# Fitting an antibody Fv to a Haloechinothrix DUF732 protein

The site on this DUF732 domain-containing protein from Haloechinothrix posed a problem of mixed chemistry. Its helices displayed aromatic and aliphatic side chains among carboxylates, glutamines and an arginine, so a binder had to cover greasy surface without stranding polar groups.

Target sequence: MRKSGLLPVLVLAAAVSACGSDSAQDQWADELAEAGIEVNEGLTFEDMFERAEVYCDFEDKDTVAQLAEQMLSDEQESSLTAPGQDPAEAAEVYADATWEHICGSGE

Starting Fv: VH: EVKLEESGGGLVQPGGSMKLSCVASGFHFRFLGMNWVRQSPEKGLEWVAEIGDVFKGGGTHYAESVKGRFTISRDDSKSSVYLQMNNLRPEDTGIYYCTRGFHNILDYWGQGTLVTVSA VL: DIVLTQSPASLAVSLGQRATISCRASESVLSNNRNYLNWFQQKPGQPPKLLIYSASKRFSGVPARFSGSGSGTDFSLNIHPMEEDDIAMYFCQQSLEYPFTFGGGTKLEIK

Computed backbone of the complex, before any changes:
Amino acid sequence: MRKSGLLPVLVLAAAVSACGSDSAQDQWADELAEAGIEVNEGLTFEDMFERAEVYCDFEDKDTVAQLAEQMLSDEQESSLTAPGQDPAEAAEVYADATWEHICGSGE
Amino acid sequence: EVKLEESGGGLVQPGGSMKLSCVASGFHFRFLGMNWVRQSPEKGLEWVAEIGDVFKGGGTHYAESVKGRFTISRDDSKSSVYLQMNNLRPEDTGIYYCTRGFHNILDYWGQGTLVTVSA
Amino acid sequence: DIVLTQSPASLAVSLGQRATISCRASESVLSNNRNYLNWFQQKPGQPPKLLIYSASKRFSGVPARFSGSGSGTDFSLNIHPMEEDDIAMYFCQQSLEYPFTFGGGTKLEIK
Repeated sequence: MRKSGLLPVLVLAAAVSACGSDSAQDQWADELAEAGIEVNEGLTFEDMFERAEVYCDFEDKDTVAQLAEQMLSDEQESSLTAPGQDPAEAAEVYADATWEHICGSGE
Repeated sequence: EVKLEESGGGLVQPGGSMKLSCVASGFHFRFLGMNWVRQSPEKGLEWVAEIGDVFKGGGTHYAESVKGRFTISRDDSKSSVYLQMNNLRPEDTGIYYCTRGFHNILDYWGQGTLVTVSA
Repeated sequence: DIVLTQSPASLAVSLGQRATISCRASESVLSNNRNYLNWFQQKPGQPPKLLIYSASKRFSGVPARFSGSGSGTDFSLNIHPMEEDDIAMYFCQQSLEYPFTFGGGTKLEIK
């Protein structure tokens, strides 16, 4: 793992003032970014985190992965992409992160 | 709690116009697509129109029976979706539901508003 | 347009028994390993309520006695055990292609 302090996460947000940011949103975003998932122009990981909350209504991580794969594979989708990555693998990371940090664990 | 509340229905004569509204709460409205679905005894449930979320640029789709007469629109600052209905016909009579779309799944529905088109 | 044909149009089932409702699509609703076939319940005076999406997945808050199965063109909704609260109309719906379409409905009653 590259040292997280290497990333401008410390510089990226005013929340860099919160050294060692461990918010659910920051952890979610870091895991997605490590898997090569990118936010399209004009959007933020905060926007995408808020949208991802909808997946919790479906109560099934495998379903989240299936739907996310469609999102990451859709060239007309203008929110999230996974350039150079296998969409199925990226979708698993997305679903895992969403389940762990947004929808809660152990369900 | 996701809530959708339709309004604007009523009685109108053939050839008339009416605008339906749906106010949403309990979710980040601009991130979700919205749909209108109507229901009548003669035709059952019938999808009418869809308007996409911000990621789809608000793109619209219509059932063939309403193209050119109905216009779906949204105002994300008011968490609202609208259906402008022009040149209304008796076969447009029914209960009109506002429903939220996510990955082509119509997951939450409002209580509906009755539109009656009668001479 | 993809036509959905439900059967039977009406079904009476004893409490505790199994109710099975069929939906057949005029064209496959399977794309990229997902069946775009959903099931809705509608009680008198209420809007439709999502029960099952993607043929077999229960939506939030839907009891486990509801299950869906099938793929491609042939689908079923199963309710077991049948409870009094399940008296309703049931509709299948496809969302693979525009226009989205609904089945004609199945009225479920207690025998």

All structures and effects on binding were a prediction model's best guesses, and none was measured. Numbering is sequential along each chain rather than by an antibody scheme. Binder residues are labelled heavy or light, and unlabelled residues belong to the target.

## 1. Heavy F55V, light S31N and light Y53H

Relative to the starting Fv, these substitutions made a better predicted binder. Heavy V55 in CDR-H2 kept the phenylalanine's contacts with L43 and S79 but gave up M48 and R51. Light H53, in the framework, stayed against F58 but lost T63 and the hydrogen bond to the F58 backbone. Light position 31 made no lasting contact either way.

Elsewhere, heavy H28 gained a hydrogen bond to target E53 and heavy I105 reached L67, perhaps outweighing the losses. This variant became the current lead.

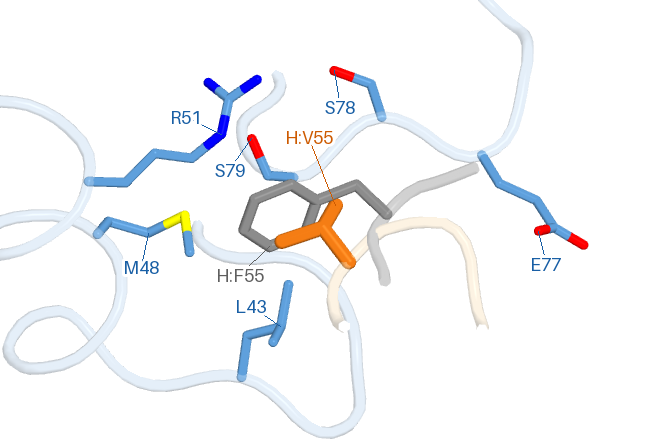
Heavy F55V beside L43, M48, R51 and S79, with the old side chain gray, the new orange and target residues blue. In every panel, a dashed line is a polar contact in that particular model; the text counts only contacts that most of the models share.

## 2. Heavy D53G, heavy I105T and light S60G

In the prediction, this mutant looked like a large step backward. Heavy D53 had paired with R51, heavy I105 had covered F58 and L67, and light S60 had hydrogen-bonded to E59. Removing charge pairing and hydrophobic bulk together was plausibly too costly, but the variant could not be placed reliably, so its contacts were unknown.

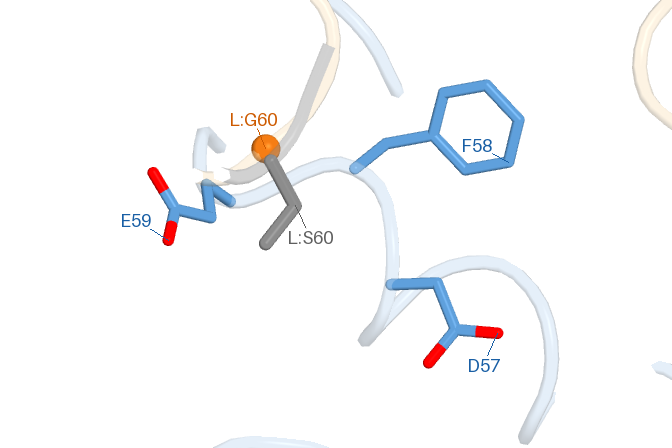
Light S60G, overlaid on the earlier pose, near D57, F58 and E59.

## 3. Heavy R100L and light K57E

With these introduced, the computed verdict was severe impairment. Leucine could not replace the salt bridge from heavy R100 in CDR-H3 to D57. Light K57 had only grazed D62, T63 and Q66, but a glutamate there may have been repelled by the acidic surface. No dependable binding geometry emerged to test either explanation.

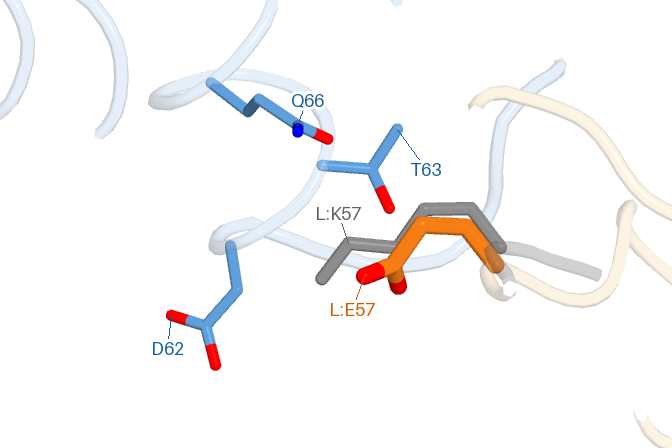
Light K57E, overlaid on the earlier pose, near D62, T63 and Q66.

## 4. Heavy F31M and light S60A

Against the current lead, this pair gave an equivalent predicted binder and was not kept. Heavy M31 in CDR-H1 held D47 and R51, lost E50 and added a backbone hydrogen bond to R51. Light A60 rested on D57, lacking the hydroxyl that had bonded to E59. A new salt bridge from light R58 to E59 possibly compensated.

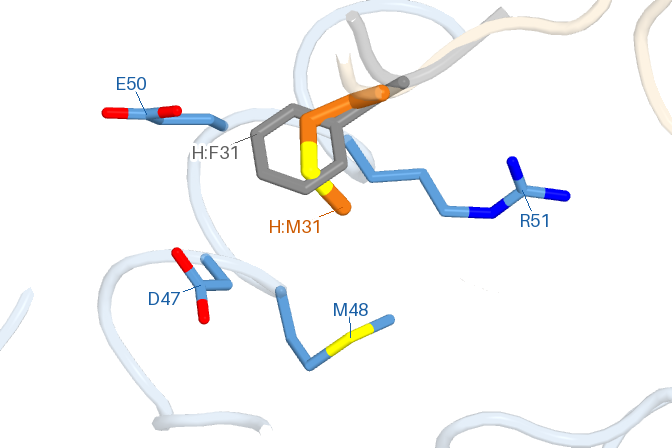
Heavy F31M beside D47, E50 and R51.

## 5. Heavy L32E and light Y36P

As modelled, this mutant looked like a setback. Heavy E32 traded hydrophobic contact with V54 for a salt bridge to R51, while heavy D53 lost its own, so the arginine merely changed partners. Light P36 gave up a faint contact with Q70, and proline may also have strained CDR-L1.

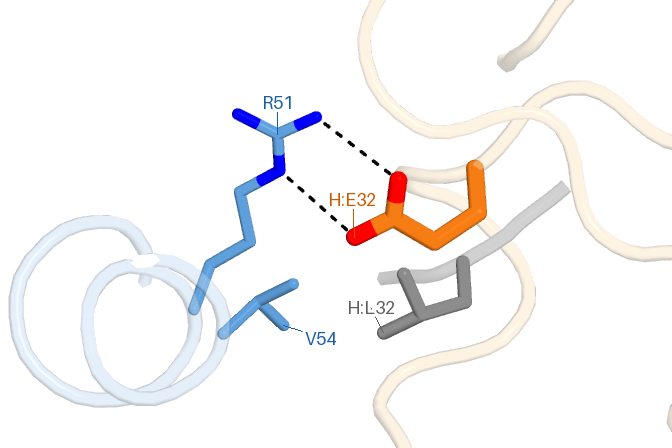
Heavy L32E beside R51 and V54.

## 6. Heavy H28Y and heavy V55F

With both in place, the predicted verdict was no change, and the lead stood. Heavy Y28 still lay against E50 but lost the hydrogen bond to target E53. Heavy F55 recovered M48 and R51. Either the effects cancelled or neither mattered much.

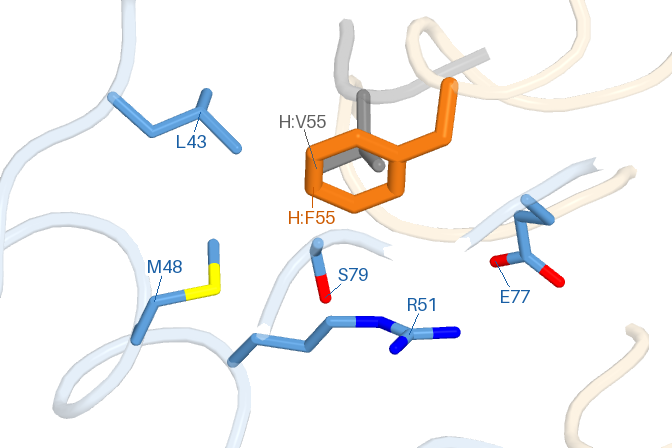
Heavy V55F beside L43, M48, R51 and S79.

## 7. Heavy H103Y and heavy D107N

Compared with the current lead, these CDR-H3 substitutions made a better predicted binder, and both were kept. Heavy H103 had touched Y55 and L67, hydrogen-bonding to Y55. The longer tyrosine bonded to R51 instead and spread across L67, Q70, M71 and E77. Light H53 gained T63, while heavy F102 lost R51.

Heavy position 107 only brushed F58 before and after. The tyrosine's reach was the more visible explanation, though shedding a negative charge near an acidic target may also have helped.

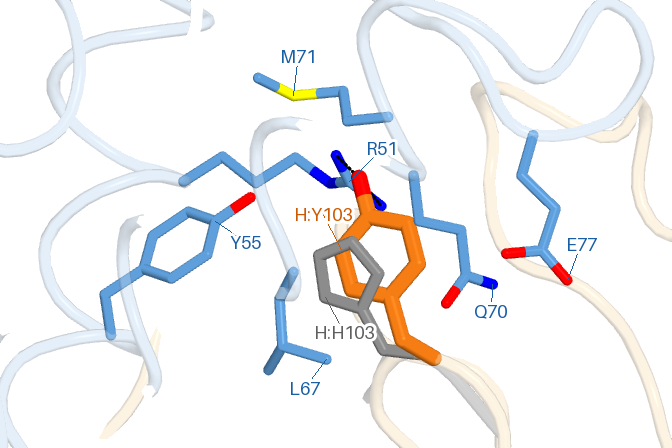
Heavy H103Y among R51, Y55, L67, Q70 and M71.

## 8. Heavy F31Y and heavy D53E

This mutant looked like a wash in the prediction and was set aside. Heavy Y31 added hydrogen bonds to E50 and the D53-side neighbour D47, through that residue's backbone, but left M48. Heavy E53 preserved the salt bridge to R51. Heavy F102 regained R51, but heavy K56 also drew near it, and repulsion may have offset the gains.

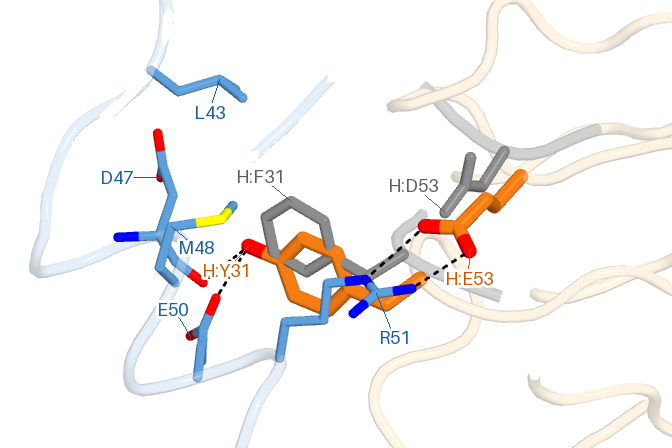
Heavy F31Y and heavy D53E near D47, M48, E50 and R51.

## 9. Heavy F31S and light R34Y

The computed verdict on this pair was impairment. Heavy S31 kept R51, adding a backbone hydrogen bond, but no longer covered D47, M48 or E50. Light Y34 in CDR-L1 left L67 and moved its hydrogen bond from Q70 to E69. Heavy Y103 also lost its bond to R51. Reduced packing was a likely cause, though neither substitution was tested alone.

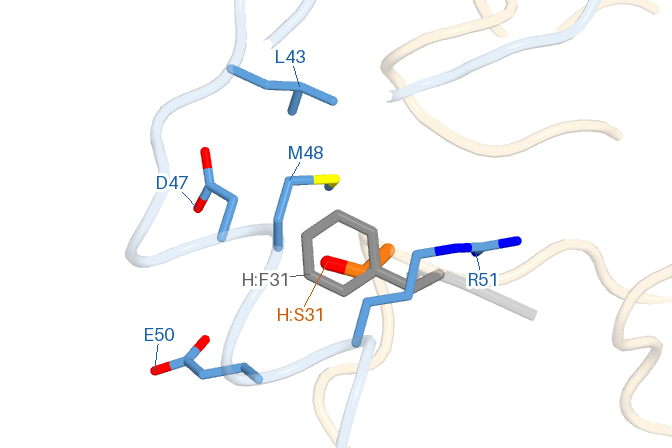
Heavy F31S beside D47, M48, E50 and R51.

## 10. Heavy Y103H and light H53Y

Relative to the current lead, these reversions left predicted binding equivalent and were not adopted. Heavy H103 retreated from the tyrosine's broad footprint to Y55 and L67. Light Y53 matched histidine's contacts with F58 and T63, and light K57 gained a salt bridge to D60, which may have balanced the retreat.

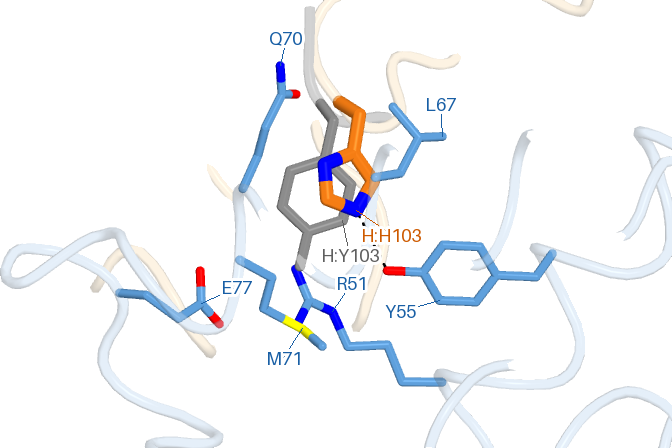
Heavy Y103H among R51, Y55, L67 and M71.

## 11. Heavy D53W, light H53I and light S54Q

In the model, this mutant looked like a major setback. Heavy W53 lay against L43, M48, R51 and S79 but could not pair with the arginine's charge. Light I53 kept F58 and lost T63, while light Q54 lost serine's hydrogen bond to Q66. Light R34 and light Y36 both stopped bonding to Q70. Added bulk apparently could not repay these polar losses.

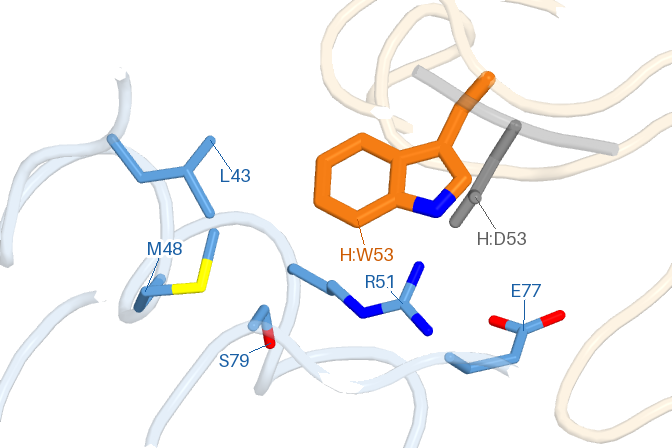
Heavy D53W beside L43, M48, R51 and S79.

## 12. Light S54Y and light F59S

With these CDR-L2 substitutions, the predicted verdict was strong impairment. Light Y54 exchanged the hydrogen bond to Q66 for contact with L67, and light S59 abandoned D57 and F58, which the phenylalanine had covered. Bonds from heavy Y103 to R51 and light Y36 to Q70 also vanished, suggesting a disturbance beyond this loop.

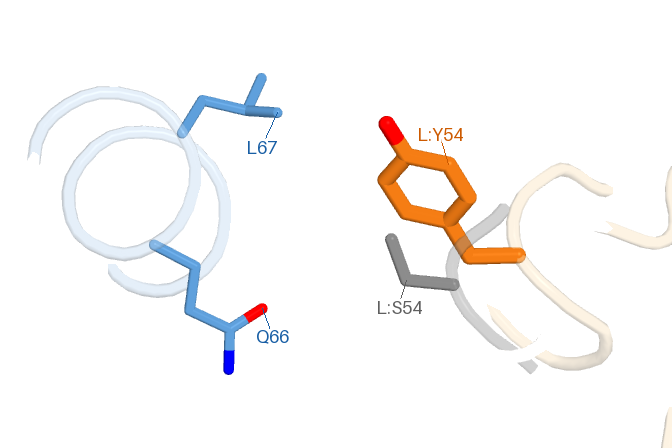
Light S54Y beside Q66 and L67.

## 13. Heavy H28P and heavy F102W

Against the current lead, this pair made a better predicted binder and was carried forward. Heavy P28 kept E50 and traded the hydrogen bond to target E53 for contact with V54. Heavy W102 retained V54, Y55 and F58 while reaching R51 in place of L67, and heavy V55 picked up S78. Proline's nonpolar ring plausibly suited the target's valine, and a broad indole the arginine.

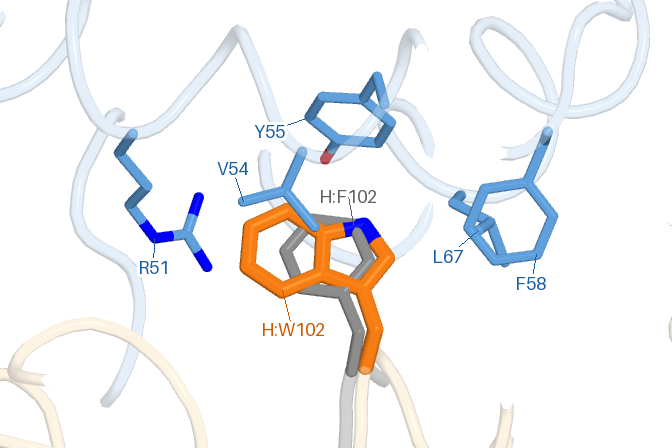
Heavy F102W among R51, V54, Y55, F58 and L67.

## 14. Heavy W102F and light H53Y

As computed, this mutant looked like a wash, so the lead stayed. Heavy F102 held V54, Y55 and F58 but lost R51, and heavy Y103 switched its hydrogen bond from R51 to Y55. Light Y53 kept F58 and T63, and the bridge from light K57 to D60 reappeared, again a possible compensation.

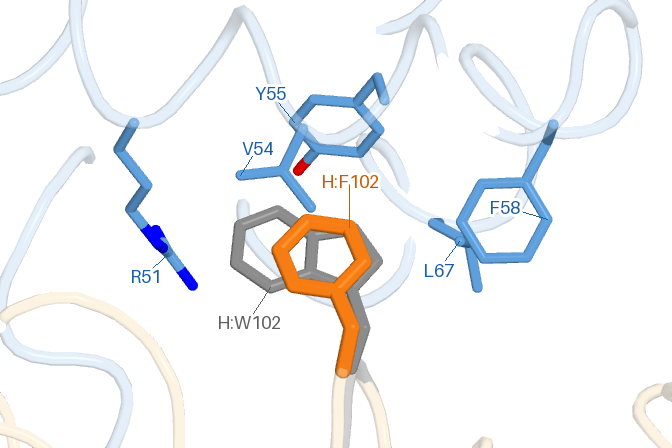
Heavy W102F among R51, V54, Y55 and F58.

## 15. Heavy Y103K, light R34W and light S54N

The modelled verdict on these substitutions was severe impairment. Heavy K103 kept L67 but lost Q70 and M71, and put a positive charge beside R51 where tyrosine had hydrogen-bonded. Light W34 touched Q70 without arginine's hydrogen bond, and light N54 merely skimmed Q66. Repulsion and lost polar contacts probably both contributed.

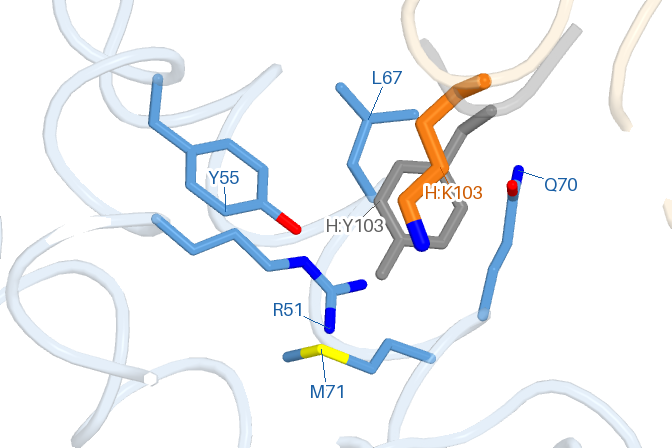
Heavy Y103K among R51, L67, Q70 and M71.

## 16. Heavy W102F, heavy N107D and light H53Y

Compared with the current lead, these reversions gave an equivalent predicted binder and were not retained. Heavy F102 swapped R51 for L67, heavy D107 settled closer to F58, and light Y53 held F58 and T63. Light S54 lost its bond to Q66 as light K57 paired with D60. Asparagine at heavy 107 therefore seemed dispensable in this setting.

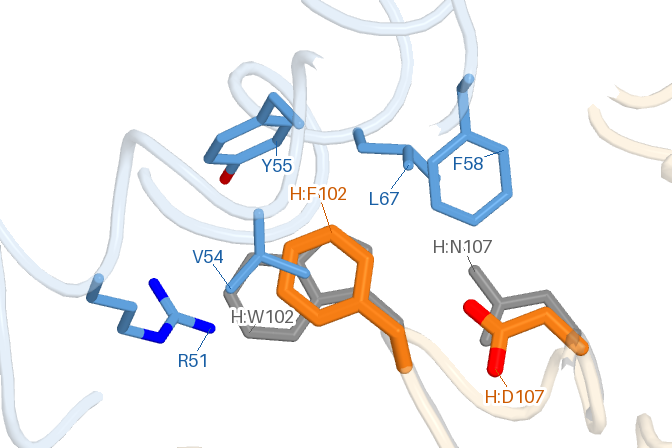
Heavy W102F and heavy N107D near R51, Y55, F58 and L67.

## 17. Heavy F31Y and heavy R100K

Frankly, this mutant looked like a large step backward in predicted binding. Heavy K100 still paired with D57, and heavy Y31 hydrogen-bonded to D47 while trading M48 for E50. Despite gains elsewhere, heavy P28 lost V54, heavy R30 its bridge to D47, and heavy W102 its contact with F58.

Heavy F31Y had been tolerated in step 8, which cast suspicion on the lysine, although its own contacts did not explain the drop.

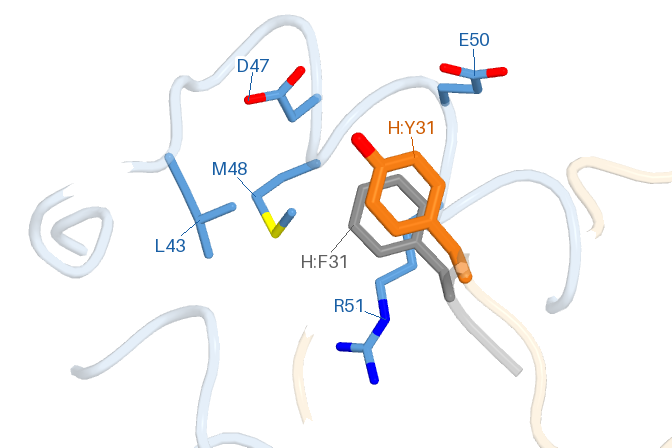
Heavy F31Y beside D47, M48, E50 and R51.

## The resulting design

The lead from step 13 was the best overall, predicted to bind far better than the start. It carried heavy H28P, F55V, F102W, H103Y and D107N, with light S31N and Y53H.

Final Fv: VH: EVKLEESGGGLVQPGGSMKLSCVASGFPFRFLGMNWVRQSPEKGLEWVAEIGDVVKGGGTHYAESVKGRFTISRDDSKSSVYLQMNNLRPEDTGIYYCTRGWYNILNYWGQGTLVTVSA VL: DIVLTQSPASLAVSLGQRATISCRASESVLNNNRNYLNWFQQKPGQPPKLLIHSASKRFSGVPARFSGSGSGTDFSLNIHPMEEDDIAMYFCQQSLEYPFTFGGGTKLEIK

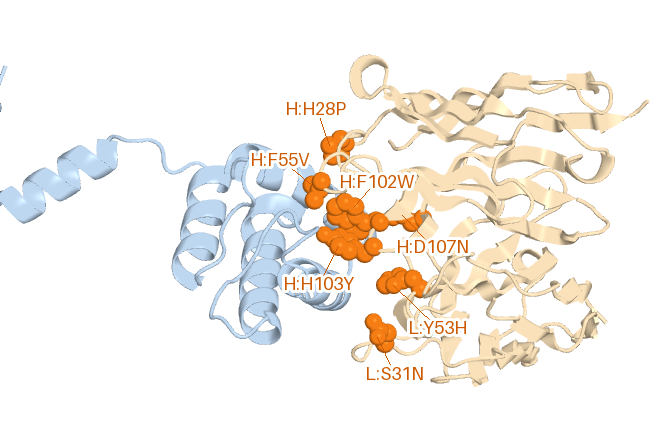
The final complex, with the target pale blue, the binder pale orange and side chains changed from the start as orange spheres.

## What the predictions favored

The predictions favored a hydrophobic CDR-H3: tryptophan or phenylalanine at heavy 102 over V54, Y55 and F58, tyrosine at heavy 103 reaching from R51 to M71, and heavy I105 against F58 and L67. Histidine at heavy 103 also served alongside light Y53. Around that core, the best design used nonpolar side chains at heavy 28, 31 and 32, with heavy R30 and heavy R100 meeting target carboxylates.

On the light chain, they favored aromatic rings at positions 53 and 59 against F58, a small serine at light 54 for Q66, and light R34 and light Y36 bonding to Q70.

Variants fared worse when they replaced heavy R100, enlarged light S54, cut interface phenylalanines down to serine, or put new charges near R51 at heavy 32 or 103. Since every step combined substitutions, these preferences were inferences about individual positions.